The target is a YkgJ family cysteine cluster protein from Anaerobacillus.

Target sequence: MITFDTNYKQILTNACLHCRDPYFLPANPTFIHAGCCSYSPVLGLFEIYQMIKDGNREYFINTIYNHKAATIKPYEIIIHANVHPQFDQLSLNHLSHIEKADIRLQYSVCQFFEPQKGCGLPGNYKNTTCRSFICLSVEDQLDEQRKSQLKKWNTLIYQEVKTFVKQHRKALQSFGMNLQTDVQSVLNYLEVEGSKN

Starting nanobody, numbered sequentially along the chain: EVQLQASGGGFVQPGGSLRLSCAASGSTSRFFIIGWFRQAPGKEREFVSAIIIFGAEESYYADSVKGRFTISRDNSKNTVYLQMNSLRAEDTATYYCAPSARLLSSEGYKYWGQGTQVTVSS

This is the structural model for those sequences.
């Protein structure tokens, strides 16, 4: 069963509470089973804007920008997944780049994943992919009407963020502002955009 | 069912270039990985390239194409591209794109379309 959350513009399923997808299994059954939450989320201008619009500047700074696993790009932030220490003990020198990457995913858990709860980010702070992703195992069980709704919602979620990011990245670039060199100016810019109702 | 469609194949001379497209009927953000595979007559389907489009974008290549092929995504369109340069006769094959949950698991690449033919011949 999938649900379309109009409050946070996200697609939800309770199937992930008991994930049976064979492709997202951890390397060891004793590891946290995060399912598709094995990857590193990227938070862009739209997600930061949602935090600023909510008045959560301190949350952004303390939980996202200063996260120990953060890599700050000019207009986005990567929060690198936590990799289980046993990955570093593997002898992988004989493997290709893609083989190493595939194995690492089996040892990885998103920093915001909470066992038994799922994602610990508020829905409006999740990036486009995290708000819209439905694995193939769930999608295969949908009838054609629900597959059509899924496609429509994916488009709506993606276009909203793309339009916002394109416009405001261009503006910030023209002002010479970015997250690496002057985070406070970027936040002030986004705060002004939030007051334009 | 087919959710990704490969196109852009054709006839090209050795050393030439082609750009393949993998188009989704909706947003590609609903897919975790999009992979390119190829199959020559009488041979097994083999991995060519993949792009992770969930979270941080990362690209991967088979050794036989590394340095000659480039996979990319156009964020303004729901399309993944495979730019193929310095083409060789051994690149002749039908090329397929498909979504996947894992980088190397062929079981995750189950939604194959008809593909697009690439022929490299003098």
């Amino acid at each position: 069963m999938i649900t379309f959350d109009t409050n946070y513009k996200q697609i939800l399923t309770n199937a992930c509470l008991h994930c049976r997808d064979p492709y997202f299994l951890p390397a060891n059954p004793t590891f946290i089973h995060a399912g598709c939450c094995s990857y590193s989320p990227v938070l862009g201008l739209f997600e930061i804007y949602q935090m600023i619009k909510d008045g959560n500047r301190e949350y952004f700074i303390n939980t996202i920008y200063n996260h120990k696993a953060a890599t700050i790009k000019p207009y986005e932030i990567i929060i690198h997944a936590n990799v289980h220490p046993q990955f570093d003990q593997l002898s992988l020198n004989h493997l290709s780049h893609i083989e190493k990457a595939d194995i690492r995913l089996q040892y990885s858990v998103c920093q915001f994943f909470e066992p038994q709860k799922g994602c610990g980010l508020p829905g409006n702070y999740k990036n486009t992919t995290c708000r819209s992703f439905i694995c193939l195992s769930v999608e295969d069980q949908l009838d054609e009407q629900r597959k059509s709704q899924l496609k429509k919602w994916n488009t709506l979620i993606y276009q909203e963020v793309k339009t916002f990011v394109k416009q405001h990245r261009k503006a910030l670039q023209s002002f010479g502002m970015n997250l690496q060199t002057d985070v406070q100016s970027v936040l002030n810019y986004l705060e002004v955009e939030g007051s334009k109702n | 069912e087919v959710q990704l469609q490969a196109s852009g194949g054709g006839f090209v001379q050795p050393g030439g270039s082609l750009r393949l497209s993998c188009a989704a009927s909706g947003s590609t953000s609903r897919f975790f990985i999009i992979g390119w595979f190829r199959q020559a007559p009488g041979k097994e389907r083999e991995f060519v390239s993949a792009i992770i489009i969930f979270g941080a974008e990362e690209s991967y290549y088979a050794d036989s194409v590394k340095g000659r092929f480039t996979i990319s995504r156009d964020n303004s369109k729901n399309t993944v591209y495979l730019q193929m340069n310095s083409l060789r006769a051994e690149d002749t094959a039908t090329y397929y794109c498909a979504p996947s949950a894992r980088l190397l698991s062929s079981e995750g690449y189950k939604y194959w379309g008809q593909g697009t033919q690439v022929t490299v011949s003098s």

Every structure and binding outcome here comes from a computer prediction rather than a measurement.

For the A101N+L104S+S106E+K110R variant, predicted affinity improves over the starting design. All these mutations sit in CDR3. Ser104 keeps leucine's contacts with the target's Ile98 and Glu99 and adds hydrogen bonding to its Asp102, a natural partner for a hydroxyl. Arg110 forms a salt bridge with target Asp140, which lysine only grazed. Asn101 gains a backbone hydrogen bond to target Tyr39, while Glu106 makes no lasting contact. The new polar pairings probably help, though none is tested alone. This variant becomes the baseline.

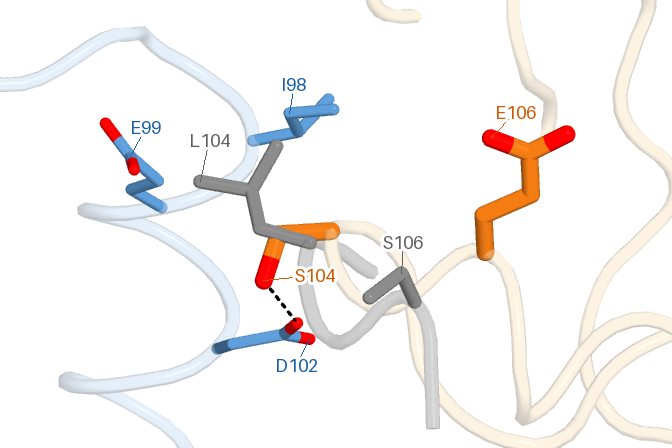
L104S and S106E with target Ile98, Glu99 and Asp102, showing old side chains in gray, new ones in orange and target residues in blue. These views use one predicted model apiece and draw its polar contacts as dashes; the text follows the consensus of the predictions, so the two can differ.

With R30N+F32Y in CDR1, the binder's modelled affinity holds steady. Asn30 gives up arginine's salt bridge to the target's Glu139 but hydrogen bonds to its Asn154. Tyr32 stays against target Phe24, Tyr39 and Phe133, losing Cys36 and Thr129. Gains elsewhere, including a backbone hydrogen bond between binder Ala56 and target Ser40, may offset the losses. The baseline stays.

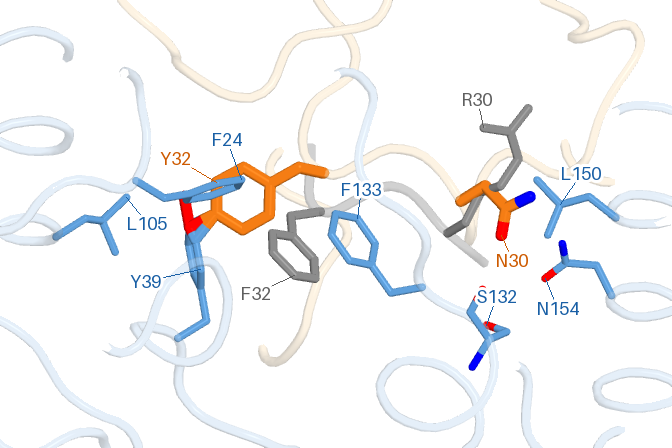
R30N and F32Y with target Phe24, Tyr39, Phe133 and Asn154.

Introduced into the baseline, S27N+S29R produces no net change in predicted binding. In CDR1, Asn27 gains a hydrogen bond to the target's Asn154 but leaves its Tyr158. Arg29 still rests against Tyr158, without serine's hydrogen bonds to target Thr129 and Ser132. It looks like an even trade, and neither mutation is kept.

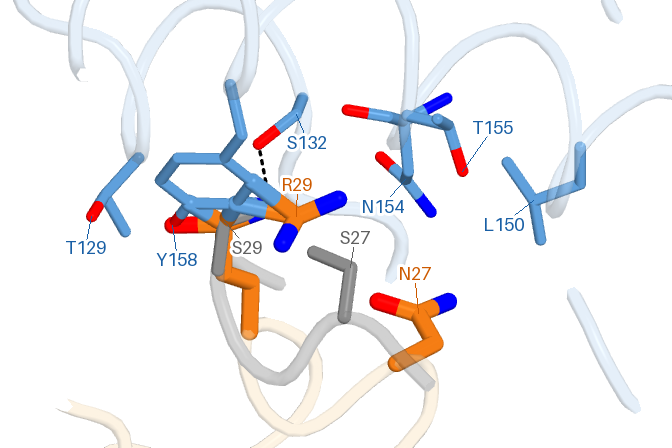
S27N and S29R with target Thr129, Ser132, Asn154 and Tyr158.

F54Y+R102E: a worse binder, by prediction. The nanobody settles into a different orientation. In CDR2, Phe54 lay against the target's Tyr39, Thr129 and their neighbors, whereas Tyr54 sits by its Tyr23 and Phe24 and hydrogen bonds to Asp21. In CDR3, Glu102 abandons arginine's hydrogen bond to the target's Tyr23 backbone and bonds to Asn127 and Thr129 instead. Reversing a charge near an acidic surface could drive this rearrangement, but so could the added hydroxyl. Both are dropped.

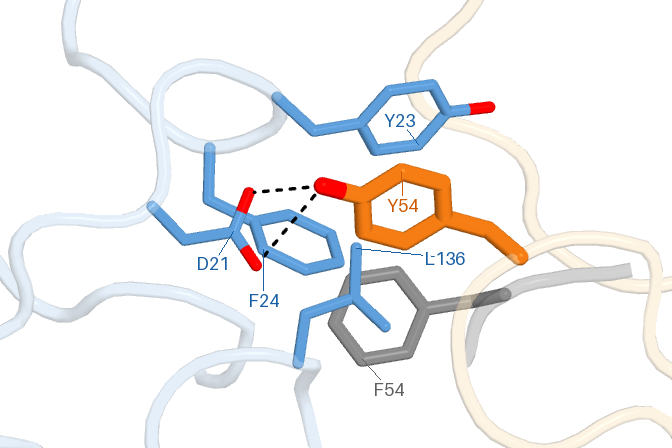
F54Y with target Asp21, Tyr23, Phe24 and Leu136, the old binder overlaid on the new pose.

The S29H+S104T variant is expected to bind about as tightly as the baseline. His29 preserves serine's hydrogen bonds to the target's Thr129 and Ser132 and also touches its Thr128 and Asn154, with no evident benefit. Thr104 retains a hydroxyl and a hydrogen bond to target Asp102, which may be why it is tolerated. The baseline is unchanged.

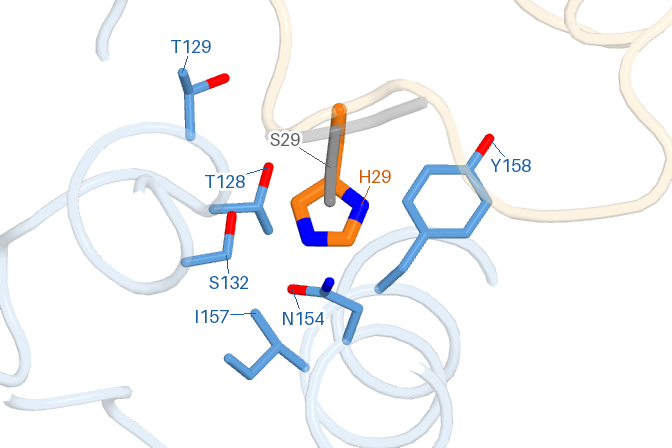
S29H with target Thr128, Thr129, Ser132, Asn154 and Tyr158.

For the L103Y+G108I variant, computed affinity declines sharply. Both CDR3 mutations add contact. Leu103 rested on the target's Ile98, and Tyr103 extends to its Tyr39, Ala101 and Leu105 as well. Ile108 leans on target Tyr23 and Leu136, which glycine only brushed. Meanwhile, binder Ser104 loses touch with target Glu99. The contacts don't explain so large a drop, though the added bulk may strain the loop. The variant is discarded.

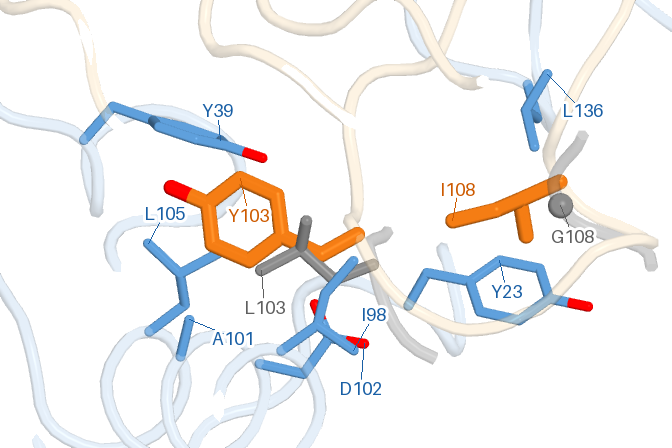
L103Y and G108I with target Tyr23, Tyr39, Ile98, Leu105 and Leu136.

When the binder is modified through F54V+R110G, its predicted affinity falls. The short Val54 still meets the target's Tyr39 and Thr129, but no longer reaches Ser40, Pro41, Asn127 or Cys130. Gly110 has no side chain to replace arginine's salt bridge with target Asp140 or its contact with Leu136. Either loss could be responsible, and the baseline stands.

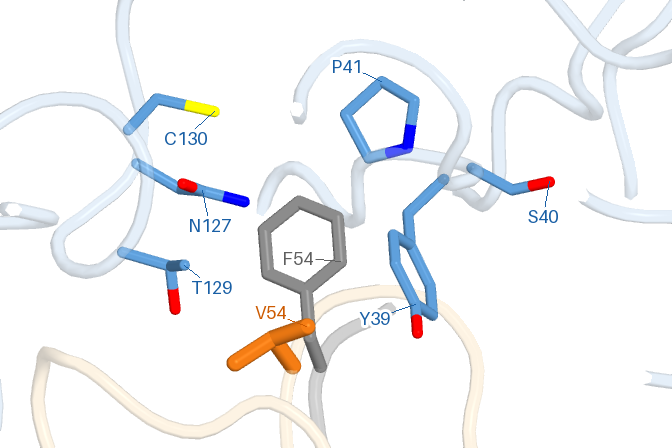
F54V with target Tyr39, Ser40, Pro41, Asn127, Thr129 and Cys130.

Added to the baseline, F32G+F54M produces a gain in predicted binding. Gly32 surrenders phenylalanine's broad contact with the target's Phe24, Cys36, Tyr39 and Thr129, and only skims Phe133. The flexible Met54 keeps hold of target Tyr39 and Thr129 and picks up Phe133. Elsewhere, binder Ala56 regains its backbone hydrogen bond with target Ser40, and binder Asn101 swaps its bond to target Tyr39 for one to Asp21. Removing the rigid rings may let the loops seat better, although the credit can't be divided. This is the new baseline.

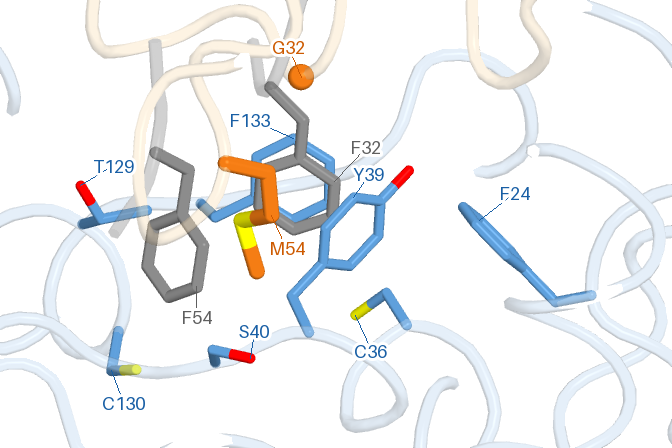
F32G and F54M with target Phe24, Cys36, Tyr39, Thr129 and Phe133.

S27N+G108S+Y111G: a better binder in the model. Asn27 has a weaker touch on the target's Tyr158 than serine did. In CDR3, Ser108 firms up glycine's faint contact with target Tyr23, while Gly111 loses tyrosine's contact with Leu136 and its hydrogen bond to Asp140. Binder Ser105 also meets Tyr23, framework Ser25 hydrogen bonds to target Lys151, and binder Glu1 no longer sits near the like-charged target Glu144. These indirect changes may outweigh the lost tyrosine. All three mutations are carried forward.

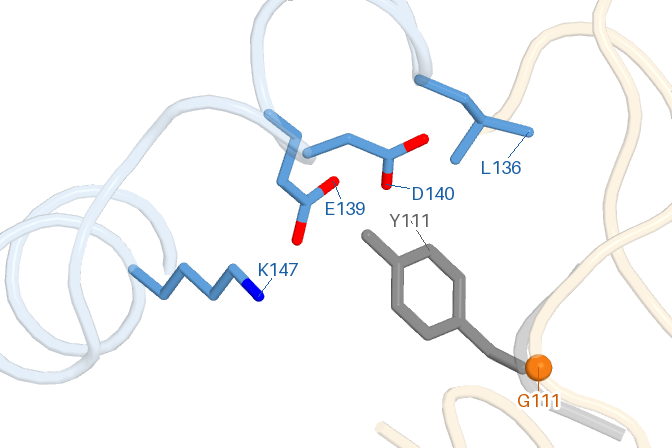
Y111G with target Leu136, Glu139, Asp140 and Lys147.

By prediction, S29K+G32N may well bind as tightly as the baseline. Lys29 leaves the target's Tyr158 for a salt bridge with its Glu139, but binder Arg30 loses its own bridge to that residue, so the pairing simply changes hands. Asn32 adds a hydrogen bond to target Tyr39 and closer contact with Phe133, for no overall gain. Neither mutation is kept.

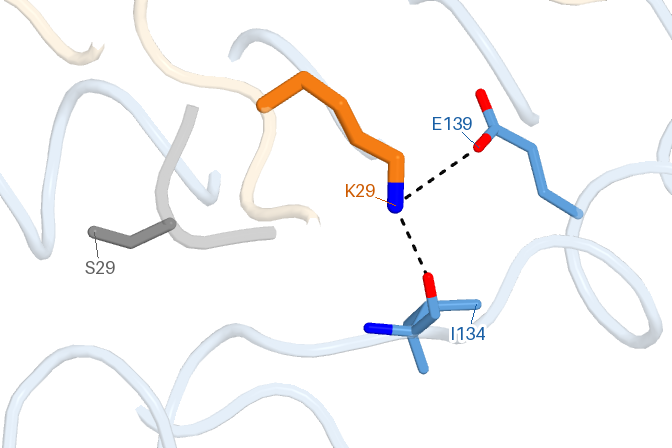
S29K with target Ile134 and Glu139, the old binder overlaid on the new pose.

For the N27S+T28I+I53T variant, modelled affinity holds steady. Binder position 27 only brushes the target's Tyr158 with either side chain, and positions 28 and 53, in CDR1 and CDR2, make no lasting contact before or after. The bond from binder Ser25 to target Lys151 disappears at no apparent cost. These positions seem peripheral, and the baseline remains.

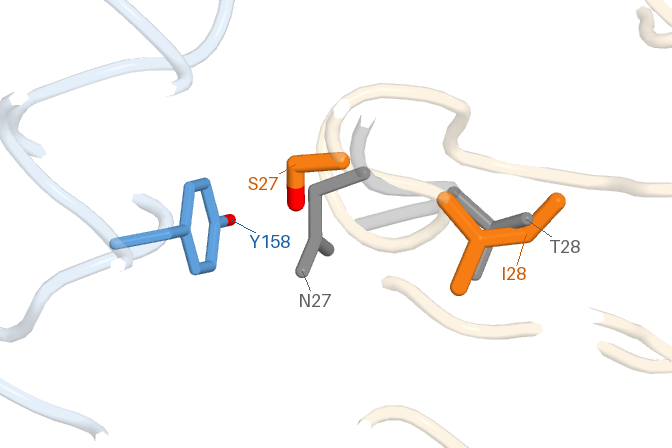
N27S and T28I with target Tyr158.

Modified through N101F+S104L, the binder sees its predicted affinity fall steeply. Asn101 was hydrogen bonding to the target's Asp21, Ser137 and the backbone of Leu136. Phe101 gains contact with target Phe133 and Cys135 and a backbone bond to Tyr39, but its ring cannot replace the amide's bonds. Leu104 still touches target Asp102 without hydrogen bonding to it. Putting hydrophobic groups beside these carboxylates probably costs more than the added contact returns. The variant is set aside.

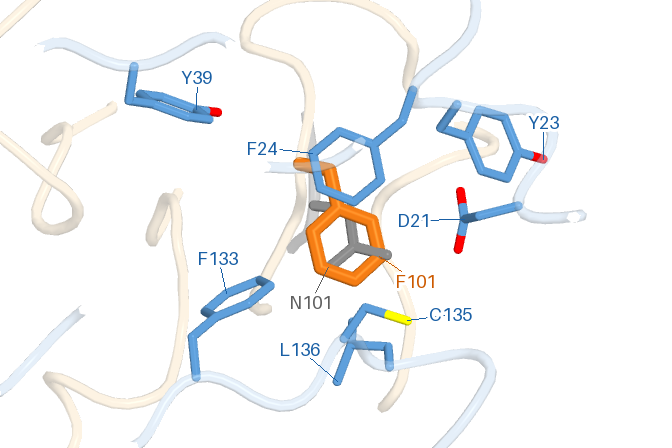
N101F with target Asp21, Phe24, Tyr39, Phe133, Cys135 and Leu136.

Introduced into the baseline, G32A+A56V produces no net change in computed binding. Ala32 sits more firmly against the target's Phe133 than glycine did. In CDR2, Val56 keeps alanine's contact with target Ile78 but loses the backbone hydrogen bond to Ser40. These small changes may cancel, and the baseline is retained.

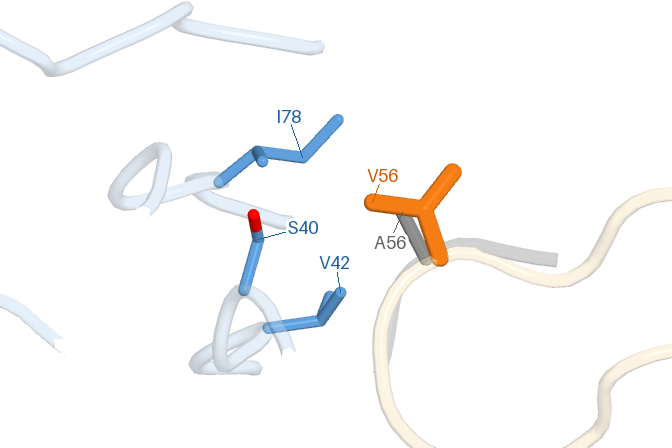
A56V with target Ser40, Val42 and Ile78.

R30K+R102S+S104V: a much worse binder, as predicted by the model. Lys30 keeps the charge but loses the salt bridge to the target's Glu139, resting on its Tyr158 instead. Ser102 hydrogen bonds to target Asp102, but forfeits arginine's bonds to Tyr39 and the Tyr23 backbone, along with contact with Phe24 and Leu105. Val104, shaped like the tolerated threonine but lacking its hydroxyl, loses the hydrogen bonding to target Asp102. Since Arg30 was replaced earlier without net harm, the CDR3 mutations are the likelier cause. None is kept.

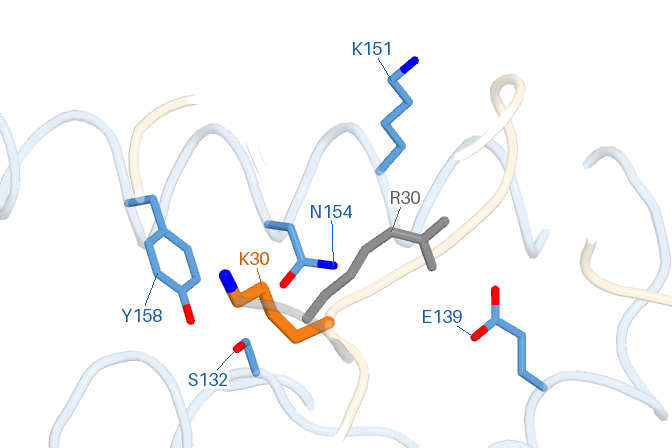
R30K with target Glu139, Lys151, Asn154 and Tyr158.

The S100W+L103Y variant is expected to bind far less tightly than the baseline. The binder takes up a different position on the target. In CDR3, Ser100 only grazed the target's Leu136, whereas Trp100 lands on its Ile98, Glu99 and Asp102. Tyr103 leaves that helix and hydrogen bonds to the backbone of target Pro22, and binder Ser29 and Arg30 lose their contacts with target Tyr158 and Asn154. Large rings may not fit this stretch of the loop in its earlier arrangement. The baseline stays.

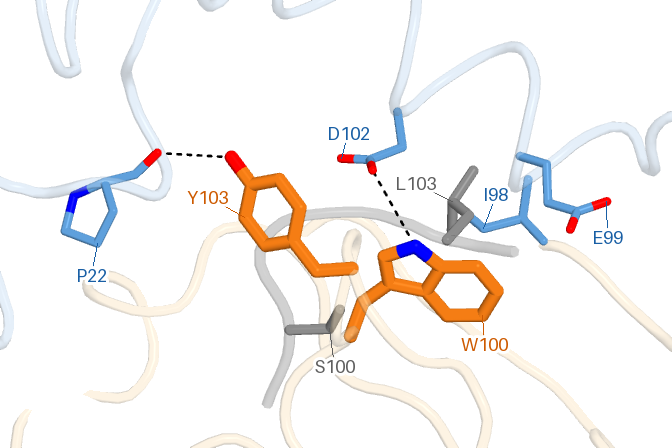
S100W and L103Y with target Pro22, Ile98, Glu99 and Asp102, the old binder overlaid on the new pose.

The best design overall combines A101N+L104S+S106E+K110R, F32G+F54M and S27N+G108S+Y111G. It is predicted to bind far better than the starting nanobody, with a confidently modelled interface.

Final sequence: EVQLQASGGGFVQPGGSLRLSCAASGNTSRFGIIGWFRQAPGKEREFVSAIIIMGAEESYYADSVKGRFTISRDNSKNTVYLQMNSLRAEDTATYYCAPSNRLSSEESYRGWGQGTQVTVSS

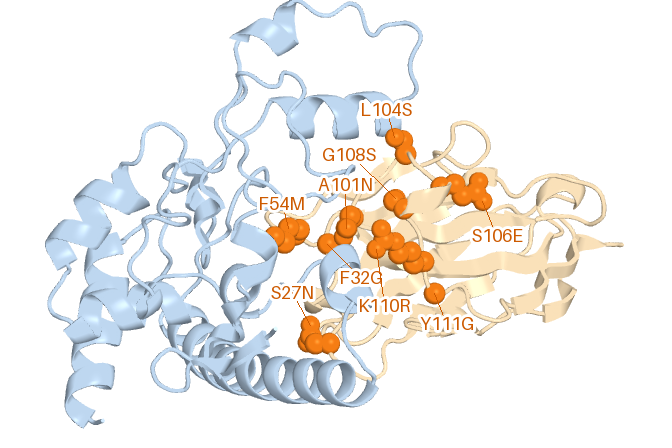
The whole final complex, with the target pale blue, the binder pale orange and side chains that differ from the start as orange spheres.

Against this target, the predictions favor a CDR3 that answers acidic residues with polar side chains. That means asparagine at binder position 101 for the target's Asp21 and Ser137, serine or threonine at 104 for its Asp102, and arginine at 110 for its Asp140. They also favor keeping binder Arg102, which reaches target Tyr23, Phe24 and Tyr39.

The favored hydrophobic contacts are moderate in size. Binder Leu103 joins framework Phe47 and Tyr60 around the target's Ile98, and binder Met54 lies against its Tyr39, Thr129 and Phe133, paired with a small residue at binder position 32. Binder positions 27 to 30 are more forgiving.

The mutations to avoid were all tried in combination, so individual blame is uncertain. Still, the predictions disfavor large rings at binder positions 100, 101 and 103, isoleucine at 108, leucine or valine at 104, tyrosine or valine at 54, and losing the arginine at 102 or 110. They favor well-matched hydrogen bonds and charges over simply covering more of the target.